Design review of a minibinder against a FeoA-like domain

The site on this ferrous iron transporter FeoA-like domain-containing protein posed a problem of mixed chemistry. Its strands and neighbouring helices placed aliphatic side chains among acidic, basic and other polar groups, so a binder had to cover hydrophobic surface without burying polar atoms unpaired. All structures and binding outcomes described here came from computation, and none from experiment.

Target sequence: MPITMIKVGETNIIKRITGNDETRRHLEHLGFVIGGNVTVVNEMAGDLIVNVKDARIALSKSMANRIMV

Starting minibinder, 87 residues: MPEKFIIEESDFKNKSKRIRRLFRKGKRLAKKSGDPKSPAARKYFLKLAIYMVRLFGESVRAKRVVFFDFDGKVLHEMAFEEVLKNQ

Each round mutated the current lead, initially the starting design, and was judged against it. All mutations were in the binder, and target residues are identified as such.

1. E8N and S59Q changed a first-strand glutamate that hydrogen-bonded to target H26 and touched target L30, and a loop serine that hydrogen-bonded to target N42 and touched target I49. Predicted binding was essentially unchanged, and neither was kept. N8 preserved the glutamate's contacts, while Q59 exchanged the hydrogen bond for packing against target N42 and M44, possibly an even trade.

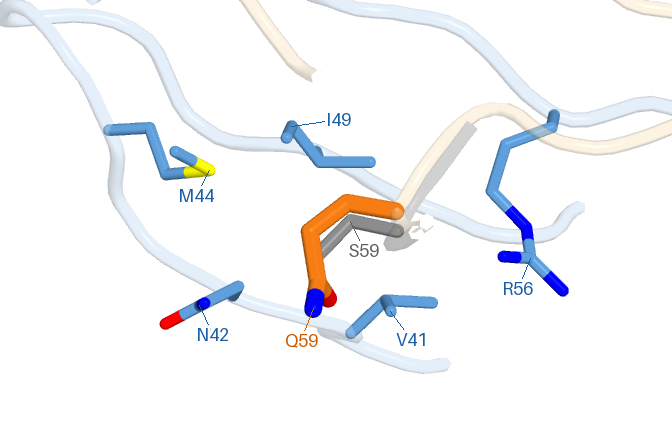
S59Q beside target N42, M44 and I49, with the old side chain gray, the new one orange and target residues blue. The close-ups each come from a single predicted structure, whose polar contacts are dashed; only those that persist from model to model count as bonds in the text.

2. M52G removed a third-helix side chain that only grazed target A58, and F70V replaced a loop phenylalanine lying against target E22, H26 and M63. The predicted effect was strongly negative, and the pair was dropped. No reliable complex could be modelled. Glycine may have destabilized the helix, or valine may have covered too little of the target's helical surface.

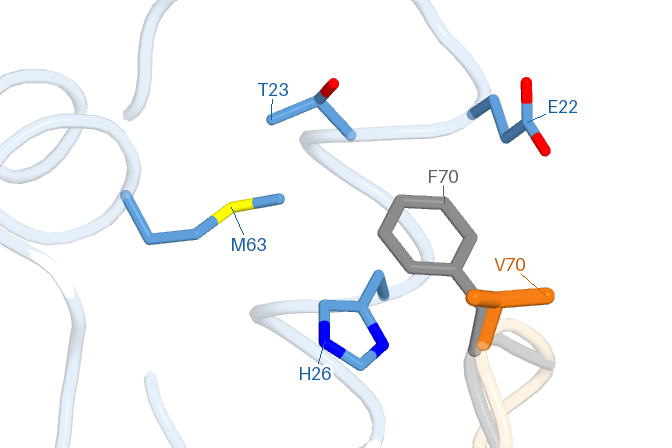
F70V overlaid on the earlier pose, near target E22, H26 and M63.

3. F5I altered a first-strand residue in marginal contact with target R56 and A58, while K15A removed a loop lysine salt-bridged to target D47. The variant came out far behind in the prediction and was set aside. It had no dependable pose, so loss of the ring could not be distinguished from loss of the charge as the cause.

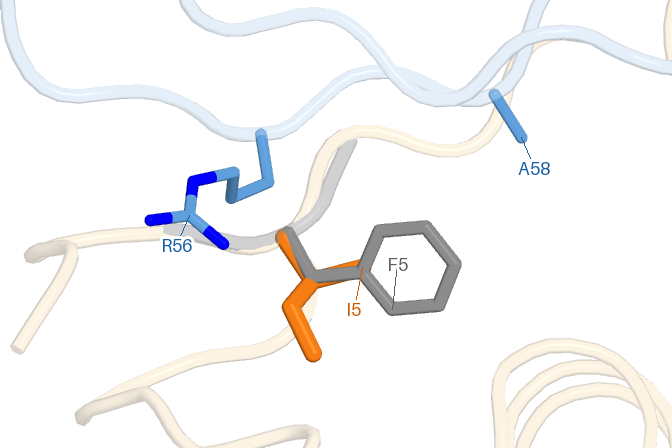
F5I overlaid on the earlier pose, beside target R56 and A58.

4. S59F and F70S replaced the serine bonded to target N42 and the ring resting on target E22, H26 and M63. Predicted binding was sharply reduced, and the starting design remained the current lead. No convincing bound arrangement emerged. The parallel with round 2 suggested a need for a large side chain at position 70, although neither round isolated it.

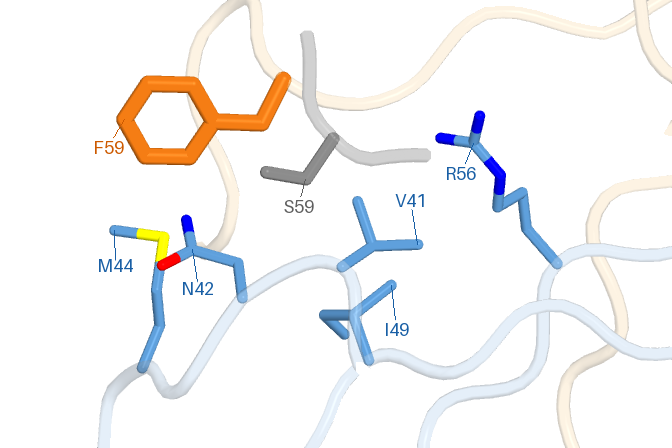
S59F overlaid on the earlier pose, among target N42, M44 and I49.

5. K4S shortened a first-strand lysine that formed a salt bridge with target D54, touched target A55 and paired its backbone with target D54 and R56. This mutation alone was predicted to impair binding severely and was discarded. The binder could no longer be placed reliably. At this stage, the strand pairing may have depended on the salt bridge or on the support of a long side chain.

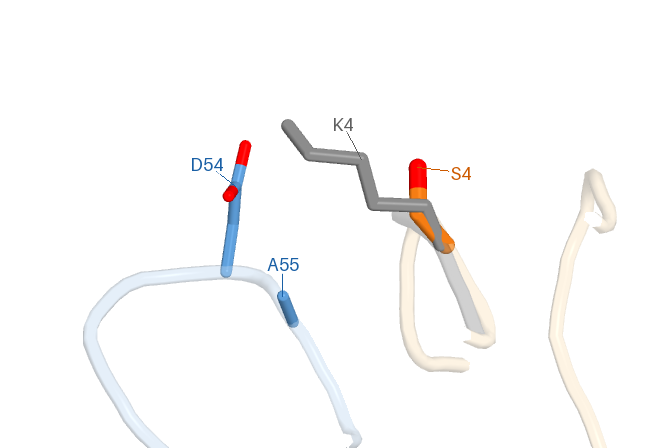
K4S overlaid on the earlier pose, next to target D54 and A55.

6. S59Y put an aromatic ring in place of the loop serine that contacted target N42 and I49. Predicted binding was improved, and the variant became the current lead. Y59 retained hydrogen bonds to target N42 and, through its backbone, target R56, while packing against target V41, N42, M44 and I49. Tyrosine probably helped by covering more of the sheet without giving up the polar contact.

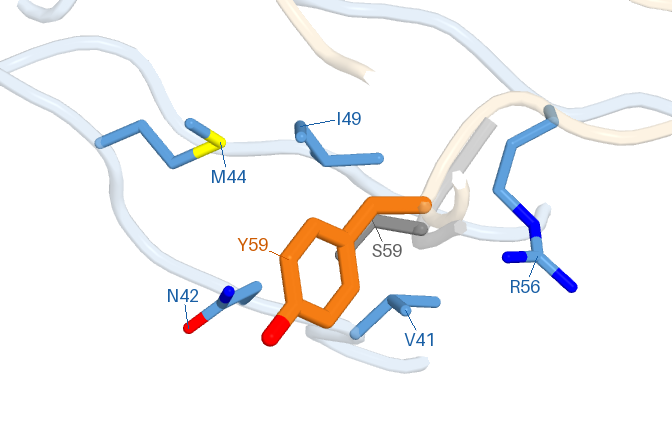
S59Y with target V41, N42, M44, I49 and R56.

7. E8P replaced the strand glutamate touching target H26 and L30, and Y59S withdrew the tyrosine from target V41, N42, M44 and I49. The combination came out ahead in the prediction and became the current lead. P8 lay against target L30 and A58, binder F5 packed against target I49 and A58, and binder I6 gained backbone pairing with target A58. S59 still bonded to target N42, but the salt bridge from binder K4 disappeared. Because only E8P now separated this design from the start, proline accounted for the gain over that design. Its compact, nonpolar ring may have suited the aliphatic surface and settled the strand into a longer pairing.

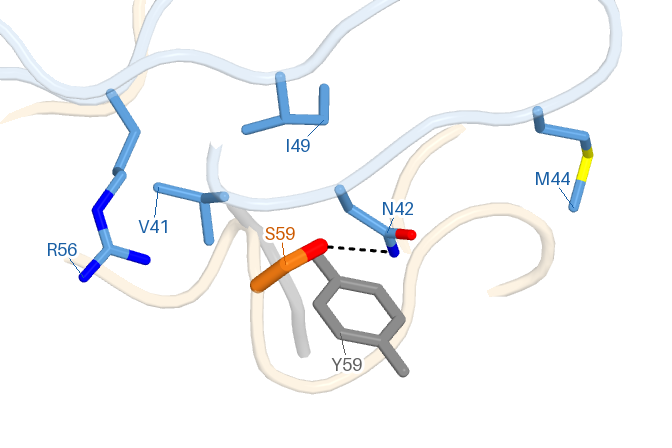
Y59S with target V41, N42, M44, I49 and R56.

8. E3T changed a loop glutamate whose backbone paired with target D54, and D11V changed a first-helix aspartate then hydrogen-bonded to target S60. The predicted effect was positive, and both mutations entered the current lead. T3 kept the pairing and added hydrogen bonds to the side chain and backbone of target D54, while V11 packed against target A58 and L59. Binder S10 switched its hydrogen bond from target S60 to target H26, and binder K15 formed a salt bridge with target D47. Replacing an acid with a hydroxyl beside an aspartate and placing valine on nonpolar surface were both plausible benefits, but their shares were unresolved.

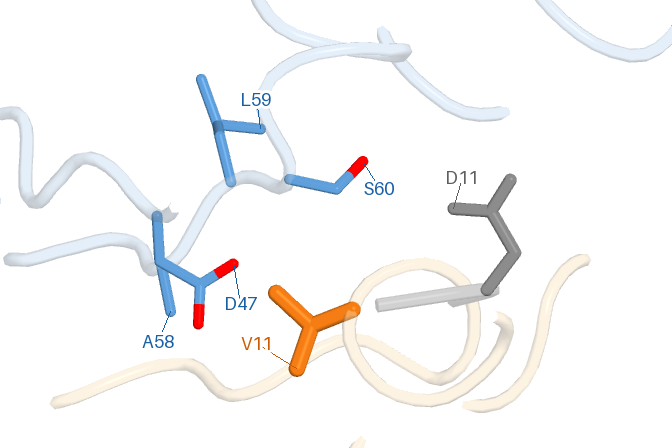
D11V near target A58, L59 and S60, with the old binder overlaid on the new pose.

9. K4E reversed the charge of a residue now making only backbone contact, with target R56, and S59T added a methyl group to the serine bonded to target N42. Predicted binding stayed about the same, so neither was adopted. Both new residues reproduced the old contacts, suggesting that this lead did not need a positive charge at position 4.

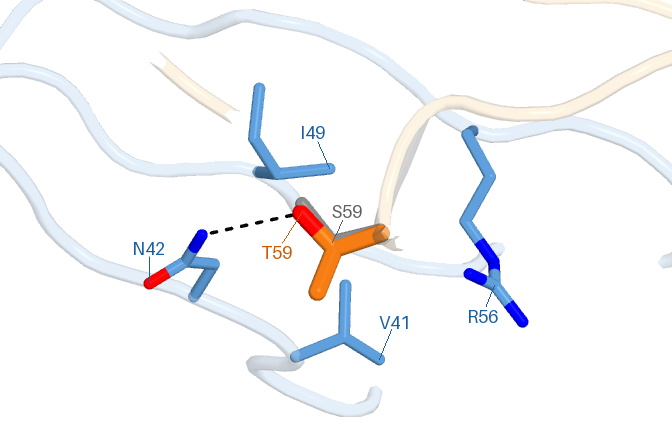
S59T beside target V41, N42, I49 and R56.

10. K15T and F68N replaced the lysine paired with target D47 and a second-strand phenylalanine resting on target L30. The predicted effect was roughly neutral, and the current lead stood. T15 had no persistent target contact, and N68 merely brushed target L30. Both original contacts appeared dispensable, though a new hydrogen bond from the backbone of binder F56 to target N42 may have compensated.

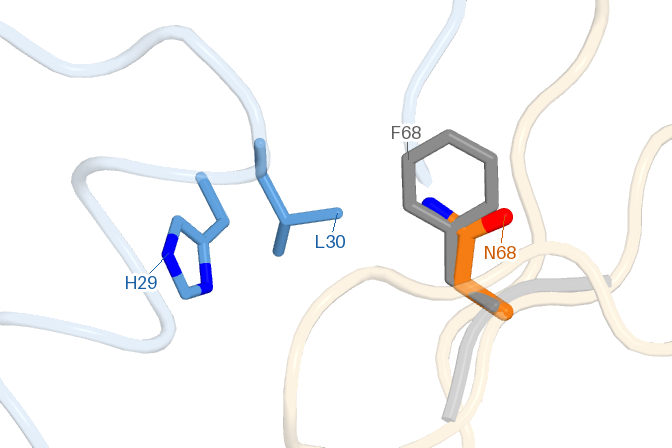
F68N next to target H29 and L30.

11. T3N altered the threonine hydrogen-bonded to target D54, and F5Q replaced the ring lying across target I49, R56 and A58. The pair was predicted to impair binding and was not retained. N3 scarcely reached target D54. Q5 touched target R56 and bonded to its backbone, but left target I49 and A58. Either the lost polar network or the lost hydrophobic cover could have been responsible.

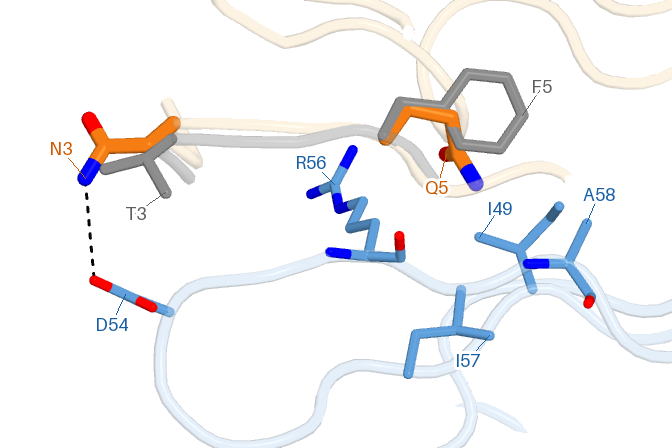
F5Q and T3N with target I49, D54, R56 and A58.

12. K4R changed the lysine whose backbone paired with target R56, and F68L changed the ring against target L30. The variant came out about level in the prediction and was not carried forward. R4 maintained the pairing, while L68 made only glancing contact with target L30, again suggesting that close packing at position 68 contributed little.

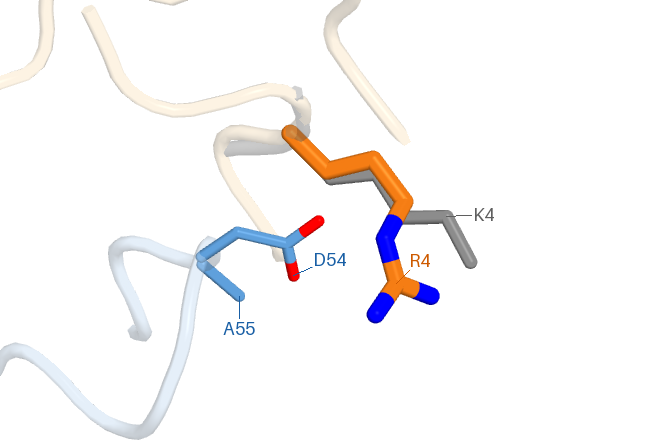
K4R beside target D54 and A55.

13. K4E, at the residue paired with target R56, was combined with F70Y, at the ring against target E22 and H26. Predicted binding was effectively unchanged, leaving the current lead in place. Both positions held their contacts, with tyrosine presumably supplying the same aromatic face. The tolerance of glutamate and arginine at position 4 could have reflected their length, but serine had been tried only on the starting design.

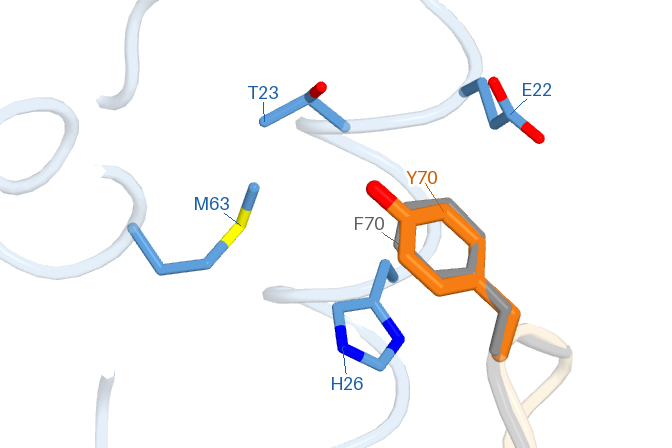
F70Y among target E22, T23, H26 and M63.

14. T3Y and P8F introduced aromatic residues where threonine bonded to target D54 and proline touched target L30 and A58. Predicted binding was greatly reduced, and both were rejected. Y3 bonded to target D54 only through its backbone. F8 reached target L30, I57, L59 and M63, but binder F5 lost target I49, binder S10 left target H26, and binder D71 approached the like charge of target E22. The added bulk may have shifted the binder at the expense of existing contacts.

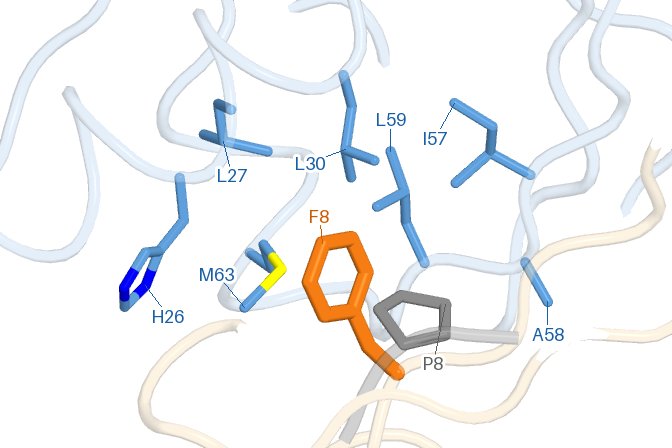
P8F among target L30, I57, A58, L59 and M63.

15. S10M replaced a first-helix serine hydrogen-bonded to target H26, and F56V shrank a third-helix residue spanning target N42, M44, D47 and I49. In the prediction this variant fell far behind the current lead, which was retained. M10 touched target M63 instead of target H26. V56 packed only against target M44 and I49, with a backbone hydrogen bond to target N42, and binder F5 again lost target I49. The missing hydroxyl, thinner coverage of the sheet, or both probably explained the decline.

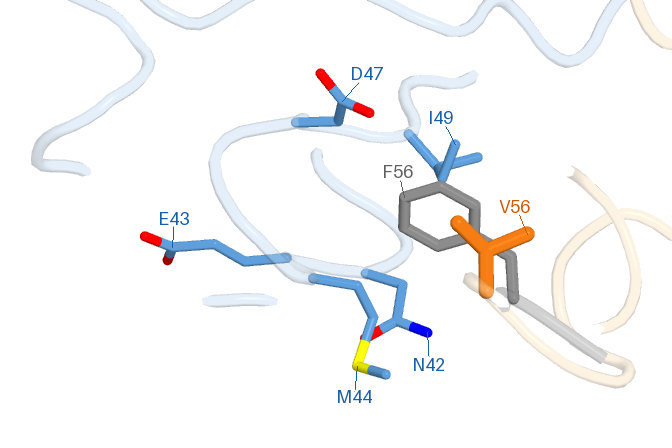
F56V beside target N42, M44, D47 and I49.

16. F68Y added a hydroxyl to the ring touching target L30. There was no appreciable change in predicted binding, and the mutation was not kept. Y68 still rested on target L30, consistent with a permissive position. Binder D71 again approached target E22, so that approach alone seemed unlikely to explain round 14.

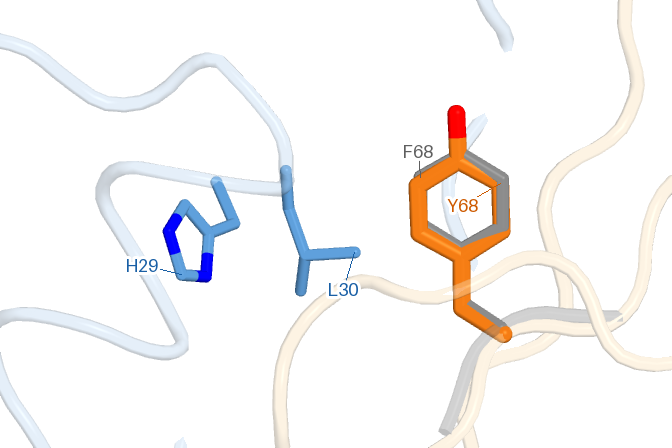
F68Y next to target H29 and L30.

17. T3S trimmed the threonine bonded to target D54, and F70Y extended the ring against target E22 and H26. The predicted effect was about neutral, and the current lead stayed. S3 preserved the hydrogen bonding to target D54, while Y70 held target H26 but lost target E22. A small hydroxyl residue at position 3 and a ring against the histidine appeared to be the features that mattered.

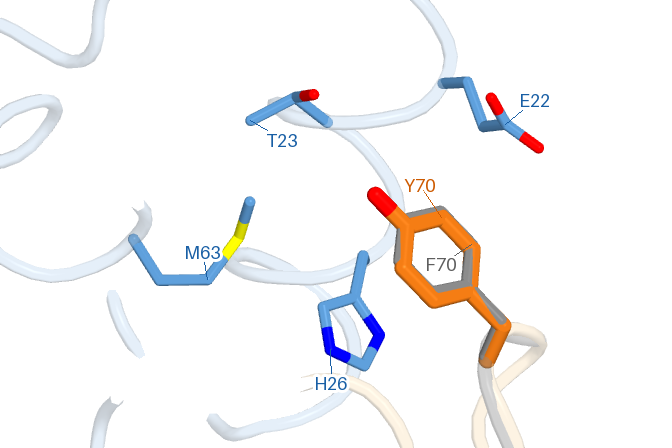
F70Y with target E22, T23, H26 and M63.

The best design overall was the lead from round 8, carrying E3T, E8P and D11V. It came out far ahead of the start in the prediction, and its interface was modelled with confidence.

Final sequence: MPTKFIIPESVFKNKSKRIRRLFRKGKRLAKKSGDPKSPAARKYFLKLAIYMVRLFGESVRAKRVVFFDFDGKVLHEMAFEEVLKNQ

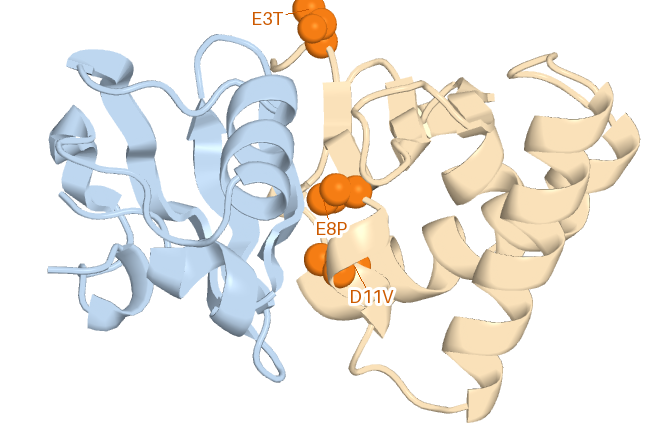
The final complex, with the target pale blue, the binder pale orange and side chains that differ from the start as orange spheres.

The predictions favored a binder whose residues 3, 4 and 6 paired their backbones with target D54, R56 and A58. Along that segment, they preferred threonine or serine at position 3 for target D54, phenylalanine at 5 over target I49 and A58, and proline at 8 against target L30 and A58. Around it, the best model placed valine at 11 on target A58 and L59, an aromatic ring at 56 over target M44 and I49, and both serine 10 and an aromatic residue at 70 against target H26. Apart from proline 8, these preferences rested on paired mutations.

Position 59 accepted serine or threonine near target N42, and tyrosine improved predicted binding on the starting design but was never combined with proline 8. Positions 15 and 68 were tolerant, and position 4 accepted long side chains of either charge in the final lead, although serine there had sharply reduced predicted binding at the start. The predictions disfavored variants that stripped the rings from positions 5, 56 or 70, lost the small hydroxyl residues at 3 or 10, or put bulky aromatics at 3 and 8 together.